# Reshaping a minibinder's interface with RibT

The starting design was an 81-residue helical minibinder set against RibT, a riboflavin biosynthesis protein from Fructilactobacillus.

Target sequence: MLYKYRPEHEKVILGILTLTRRTEQVHYLPEELAWYADSKKRALYLWKDQFDNWAGVIGVEVTHHCLLVRKIILTPDAETYFNVFRILDNIRELYPNQPVIGTLQNQEVITRWERTTNE

Starting binder sequence: MLSDRERFKAAMREILSAHRENMEIGEHLDAETTISYINYVFRKHGARLADQQEALRKLAPYIGDPARPEELARAIEALVN

A model of the two together, with the target as the first chain:
Amino acid sequence: MLYKYRPEHEKVILGILTLTRRTEQVHYLPEELAWYADSKKRALYLWKDQFDNWAGVIGVEVTHHCLLVRKIILTPDAETYFNVFRILDNIRELYPNQPVIGTLQNQEVITRWERTTNE
Amino acid sequence: MLSDRERFKAAMREILSAHRENMEIGEHLDAETTISYINYVFRKHGARLADQQEALRKLAPYIGDPARPEELARAIEALVN
């Protein structure tokens, strides 16, 4: 389940980044949060797993031709293809008029999702 | 039924059109996003991986230069023609 980020969620993001040992992202978190808030083209989402735990951070950017998935960060216990594919299904539902593309770092999993969904 | 050449040309035409529209509106995609979008368009058109890789090799010198988007446009156009 995707929830649009709000300022009261900052501690949740910090917790997720700490569990994934993303210490550099923790250091720059205030700047990153400001960057997503600075444009209506960018959105940050939190994700709850099937056990109602906060387990993911998803960043997206709307461009003229596509919906770019800039980050998918899951806690170690939630890091599965099944959960990533559920997240991408939810992203497609939120942005139904644009193809979903990834960064070079996440392009492989998004391509895999794309092939599974379109078959 | 499209040939491999026709699929490649269709992908390149879509990439060129998108890049020109981005130039018109002043949108600049970074190198990583540009490559990801090109890969998506090639997949969409069913182009051969070898053709996709060759196109990226030829475009690489021009990808990610926000000061000179016209050079990338000309490089893409050369692959369409």

The binder's first helix and the following loop lay against target residues T63, H64 and H65. Its second helix crossed target L68 and the loop from P99 to L104, then reached Q107, T111 and E114. All structures and binding outcomes here were computed, and none was checked by experiment.

## 1. S36->D

S36->D was predicted to bind much more weakly than the starting design. In the binder's second helix, S36 had hydrogen-bonded to the backbone of target G102. The variant had no reliable pose, but a larger, charged group may have been hard to accommodate so close to that backbone.

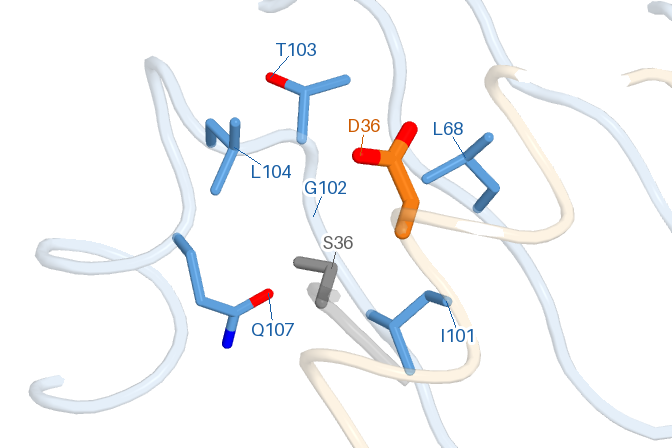
S36->D, with the old side chain gray, the new one orange and target residues, including I101, G102 and T103, blue. Dashes in these pictures mark polar contacts in a single prediction; a bond that most other predictions lack is treated as absent in the text.

## 2. I25->H

With I25->H, predicted binding was weaker. Both side chains packed against target H64 from the first helix, so the contacts did not explain the loss. The more polar histidine may simply have made a poorer packing partner.

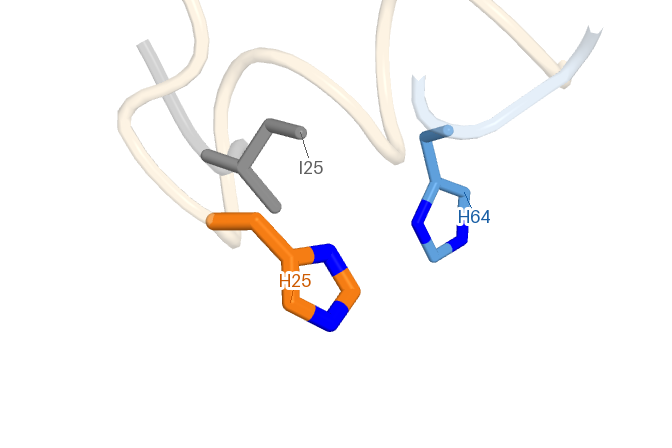
I25->H beside target H64.

## 3. S36->R

The S36->R variant was predicted to bind more weakly. It could not be placed with confidence, and arginine probably needed more room than serine had occupied beside target G102. Since both charges fared badly here, size or the serine hydroxyl seemed to matter more than the sign of the charge.

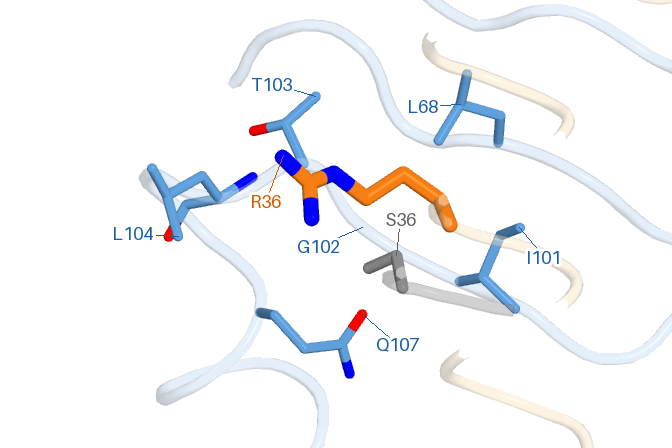
S36->R with target L68, I101 to L104, and Q107.

## 4. E27->R

E27->R weakened predicted binding sharply. The binder's loop glutamate had rested on target T63 and hydrogen-bonded to the backbone of H64. No dependable pose emerged, plausibly because arginine reverses the charge and its side chain cannot accept that bond.

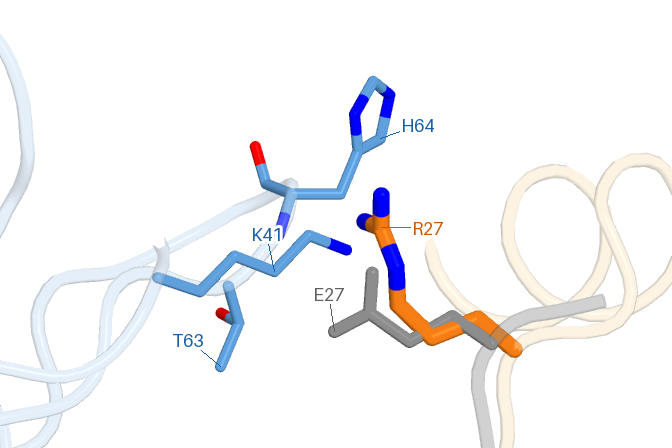
E27->R laid onto the earlier design's pose, near target K41, T63 and H64.

## 5. A18->T + E27->Q + E32->I

Together, A18->T + E27->Q + E32->I gave a variant predicted to bind far more weakly. Binder A18 had sat against target H65, and E27 against T63 and H64. In the second helix, E32 had touched target T103 and hydrogen-bonded to the L104 backbone. Isoleucine's side chain cannot make that bond, but with three mutations and an uncertain pose, none could be singled out.

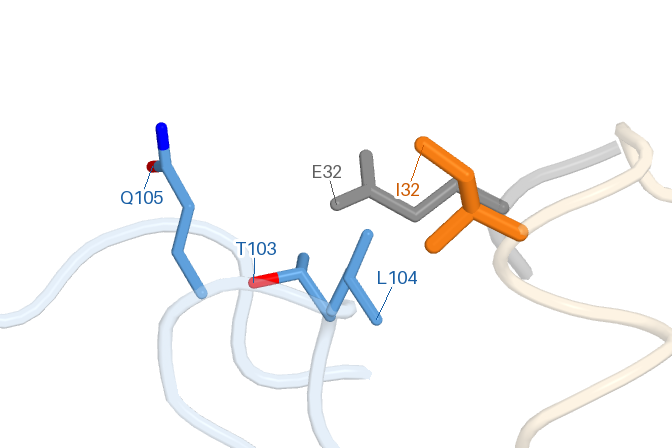
E32->I beside target T103, L104 and Q105.

## 6. E32->R

On its own, E32->R greatly reduced predicted affinity. Glutamate's contacts with target T103 and L104 gave way to an unresolved interface, suggesting that a long, positive side chain suited this site poorly.

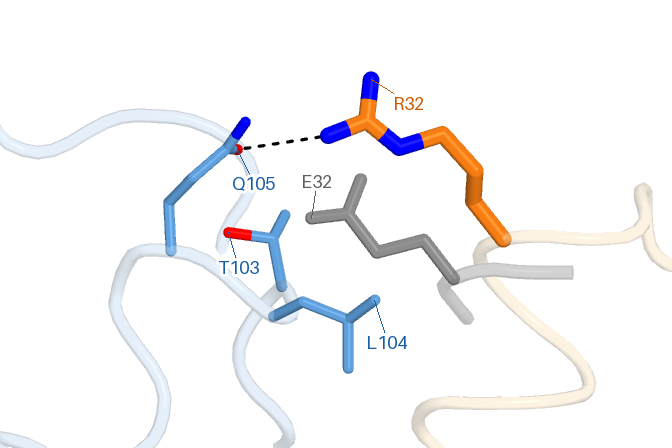
E32->R with target T103, L104 and Q105.

## 7. Y37->L

Weaker binding was predicted for Y37->L. The tyrosine had reached from the second helix to target H65. Leucine is shorter and lacks a flat ring to lay against histidine, a possible explanation, although the variant's placement was uncertain.

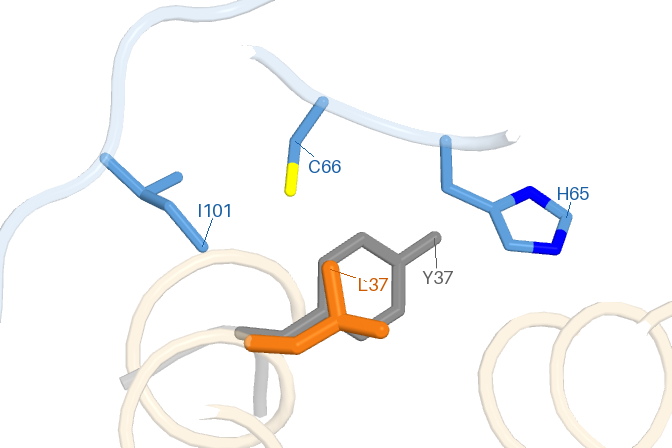
Y37->L near target H65, C66 and I101.

## 8. A18->L + D30->M + E32->F

The combination A18->L + D30->M + E32->F was predicted to bind much more weakly. It added bulk beside target H65 and removed two binder carboxylates: D30, which had grazed target R70, and E32, which had met T103 and L104. No convincing pose remained, and crowding could not be separated from lost polar contacts as the cause.

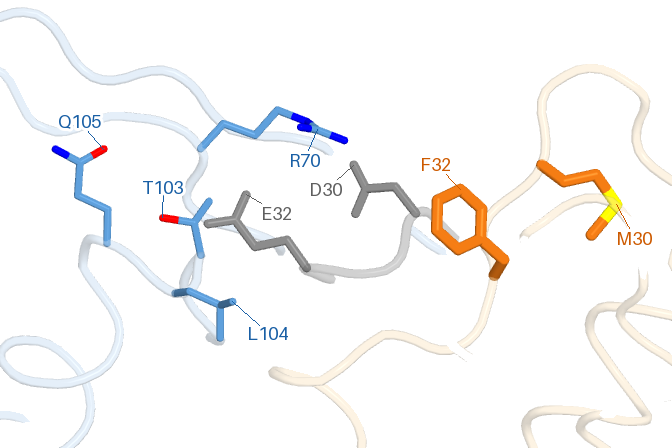
E32->F and D30->M laid onto the earlier design's pose, with target R70 and T103 to Q105.

## 9. E21->L

E21->L lowered predicted affinity. From the first helix, glutamate had both packed against target H65 and hydrogen-bonded to it. The new pose was unreliable, but leucine could at best have kept the packing, which suggested that the polar contact was useful.

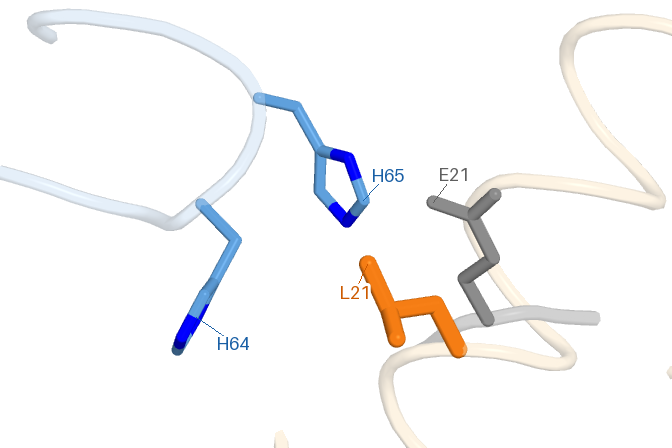
E21->L beside target H64 and H65.

## 10. Y40->R

After Y40->R, the binder was expected to bind far more weakly. This second-helix tyrosine had covered target P99 and I101. The variant found no clear placement, perhaps because flexible, charged arginine was a poor match for that nonpolar patch.

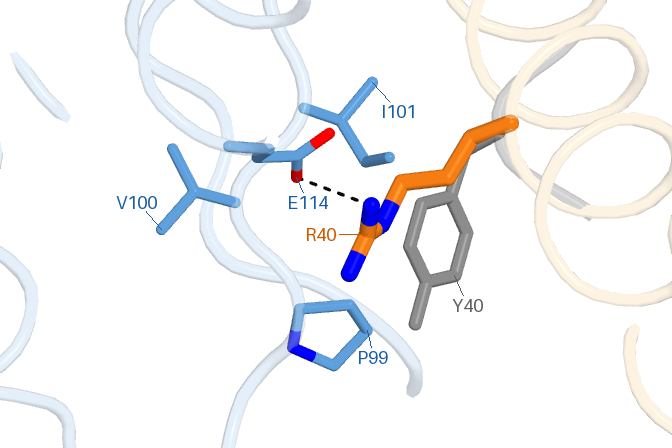
Y40->R with target P99, V100, I101 and E114.

## 11. I25->L + E27->L + S36->L

Predicted binding fell steeply with I25->L + E27->L + S36->L. The leucines changed the side chain facing target H64 and removed the groups that had hydrogen-bonded to the backbones of H64 and G102. The pose was uncertain, as was each mutation's share of the loss. The starting design remained the running best.

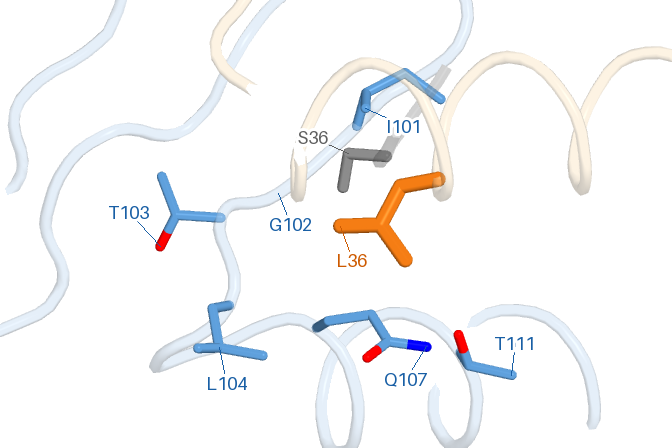
S36->L with target I101 to L104, Q107 and T111.

## 12. T33->I + N39->Q + A50->E

T33->I + N39->Q + A50->E was predicted to bind much more tightly, and all three mutations entered the running best. In the second helix, T33 had packed only against target L68, whereas I33 also reached E61, T63 and R70. Binder N39 had hydrogen-bonded to target Q107, while Q39 merely brushed L104. Position 50, in the third helix, made no lasting target contact before or after.

Elsewhere, binder E32 gained a salt bridge to target R70, and binder Y37 gained packing against C66. There were apparent costs too: binder D30 came near the like-charged target E61, I35 lost its packing against target L104, and R43 lost its hydrogen bond and packing with target T111. Isoleucine's fuller coverage of the target's strands was a plausible source of the gain, but no variant isolated it.

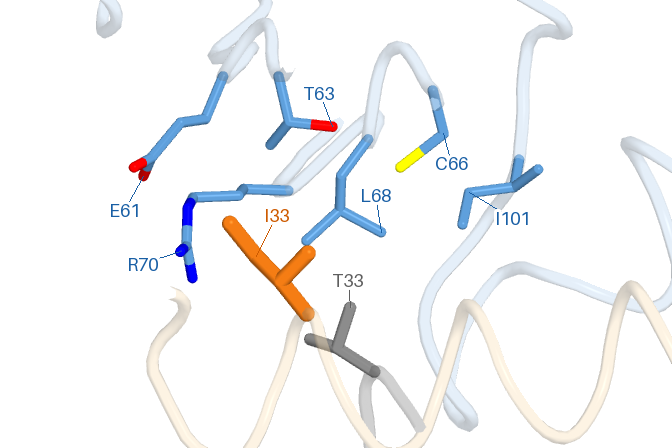
T33->I among target E61, T63, C66, L68, R70 and I101.

## 13. Y40->F

Y40->F left predicted binding about the same as in the new running best and was not kept. Phenylalanine covered target P99 and I101 as tyrosine had, and binder E27 picked up a contact with target K41. The ring therefore seemed to matter more than the hydroxyl.

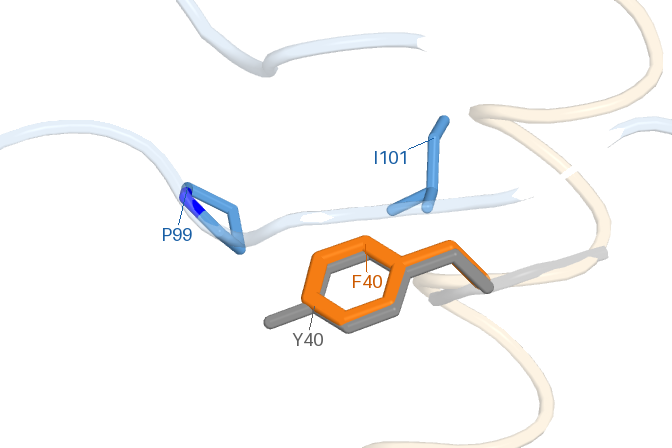
Y40->F against target P99 and I101.

## 14. E27->Y + E32->H + Y37->L

Much weaker binding was predicted for E27->Y + E32->H + Y37->L. In the running best, E27 had touched target T63, E32 had paired with target R70 while contacting L68 and T103, and Y37 had leaned on target H65 and C66. The variant had no trustworthy pose. Losing the salt bridge may have contributed, though Y37->L had already been unfavorable alone in the starting design.

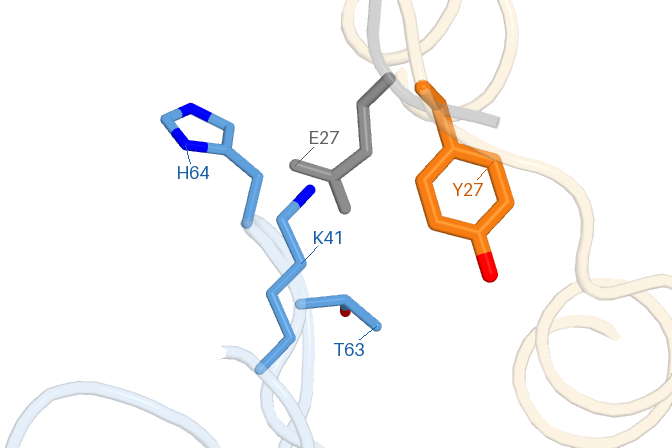
E27->Y laid onto the earlier design's pose, beside target K41, T63 and H64.

## 15. R43->L

With R43->L, the design was predicted to bind more tightly and became the running best. Both side chains packed against target Q107, but their second-helix neighbors gained contacts: I35 returned to target L104, and Q39 settled against L104 and Q107. The shorter, uncharged leucine may have let this part of the helix sit more snugly.

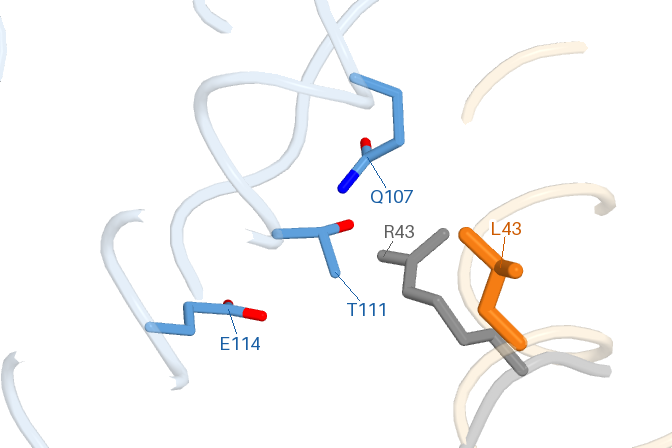
R43->L near target Q107, T111 and E114.

## 16. S36->I

S36->I caused a large drop in predicted affinity. By this stage, serine had only light contact with target L68 and I101 to L104, yet replacing it left no credible pose. Every replacement tried here was larger than serine, consistent with a cramped site, although size did not explain why arginine had cost less.

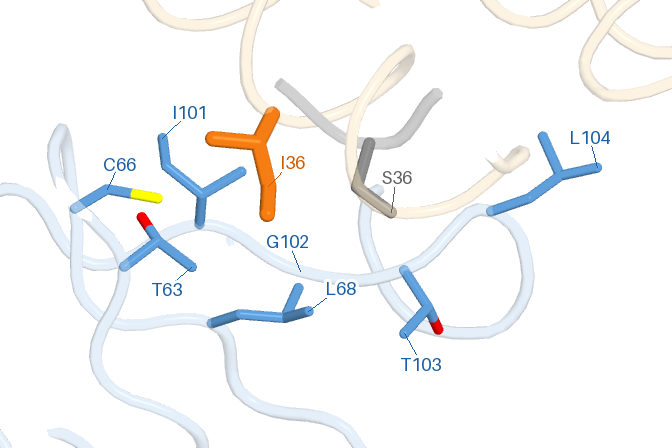
S36->I among target T63, C66, L68 and I101 to L104.

## 17. L29->P

L29->P was predicted to bind more tightly and was carried forward. Leucine had touched target T63 from the binder's loop, whereas proline made no persistent target contact. Meanwhile, binder N22 gained a hydrogen bond to target H65. Proline restricts the backbone, so it may have favored a loop shape that positioned the first helix better.

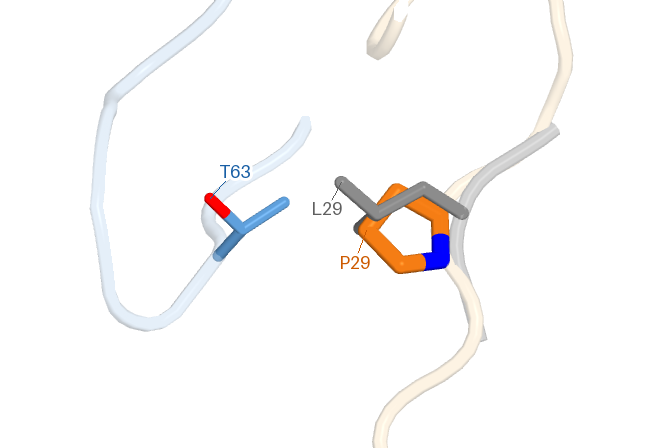
L29->P near target T63.

## The final design

The overall best carried L29->P + T33->I + N39->Q + R43->L + A50->E. It was predicted to bind much more tightly than the start, through a confidently modelled interface.

Final binder sequence: MLSDRERFKAAMREILSAHRENMEIGEHPDAEITISYIQYVFLKHGARLEDQQEALRKLAPYIGDPARPEELARAIEALVN

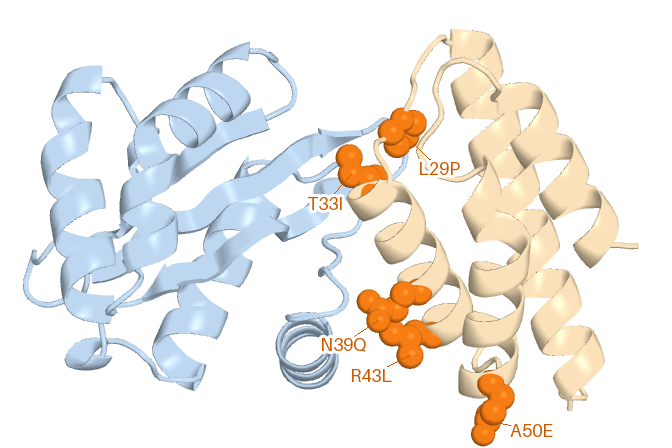
The final complex, with the target pale blue, the binder pale orange and side chains that differ from the start as orange spheres.

## What RibT wants from a binder

Along the binder's second helix, the predictions favored nonpolar packing: I33 against the target strands around L68, I35 against L104, and L43 beside Q107. Support for I33 and Q39 came only jointly, together with E50. Aromatic rings were preferred at binder position 37, facing target H65 and C66, and at position 40, where tyrosine or phenylalanine covered P99 and I101.

Around that packing, the predictions favored keeping the binder's glutamates: E21 at target H64 and H65, E27 at K41 and the H64 backbone, and E32 at R70. Binder A18, N22 and I25 completed the contacts with the two target histidines, and proline suited loop position 29.

The changes to avoid, by these predictions, were enlarging binder S36, reversing the charge of E27 or E32, putting leucine at 21 or 37, and placing histidine at 25 or arginine at 40.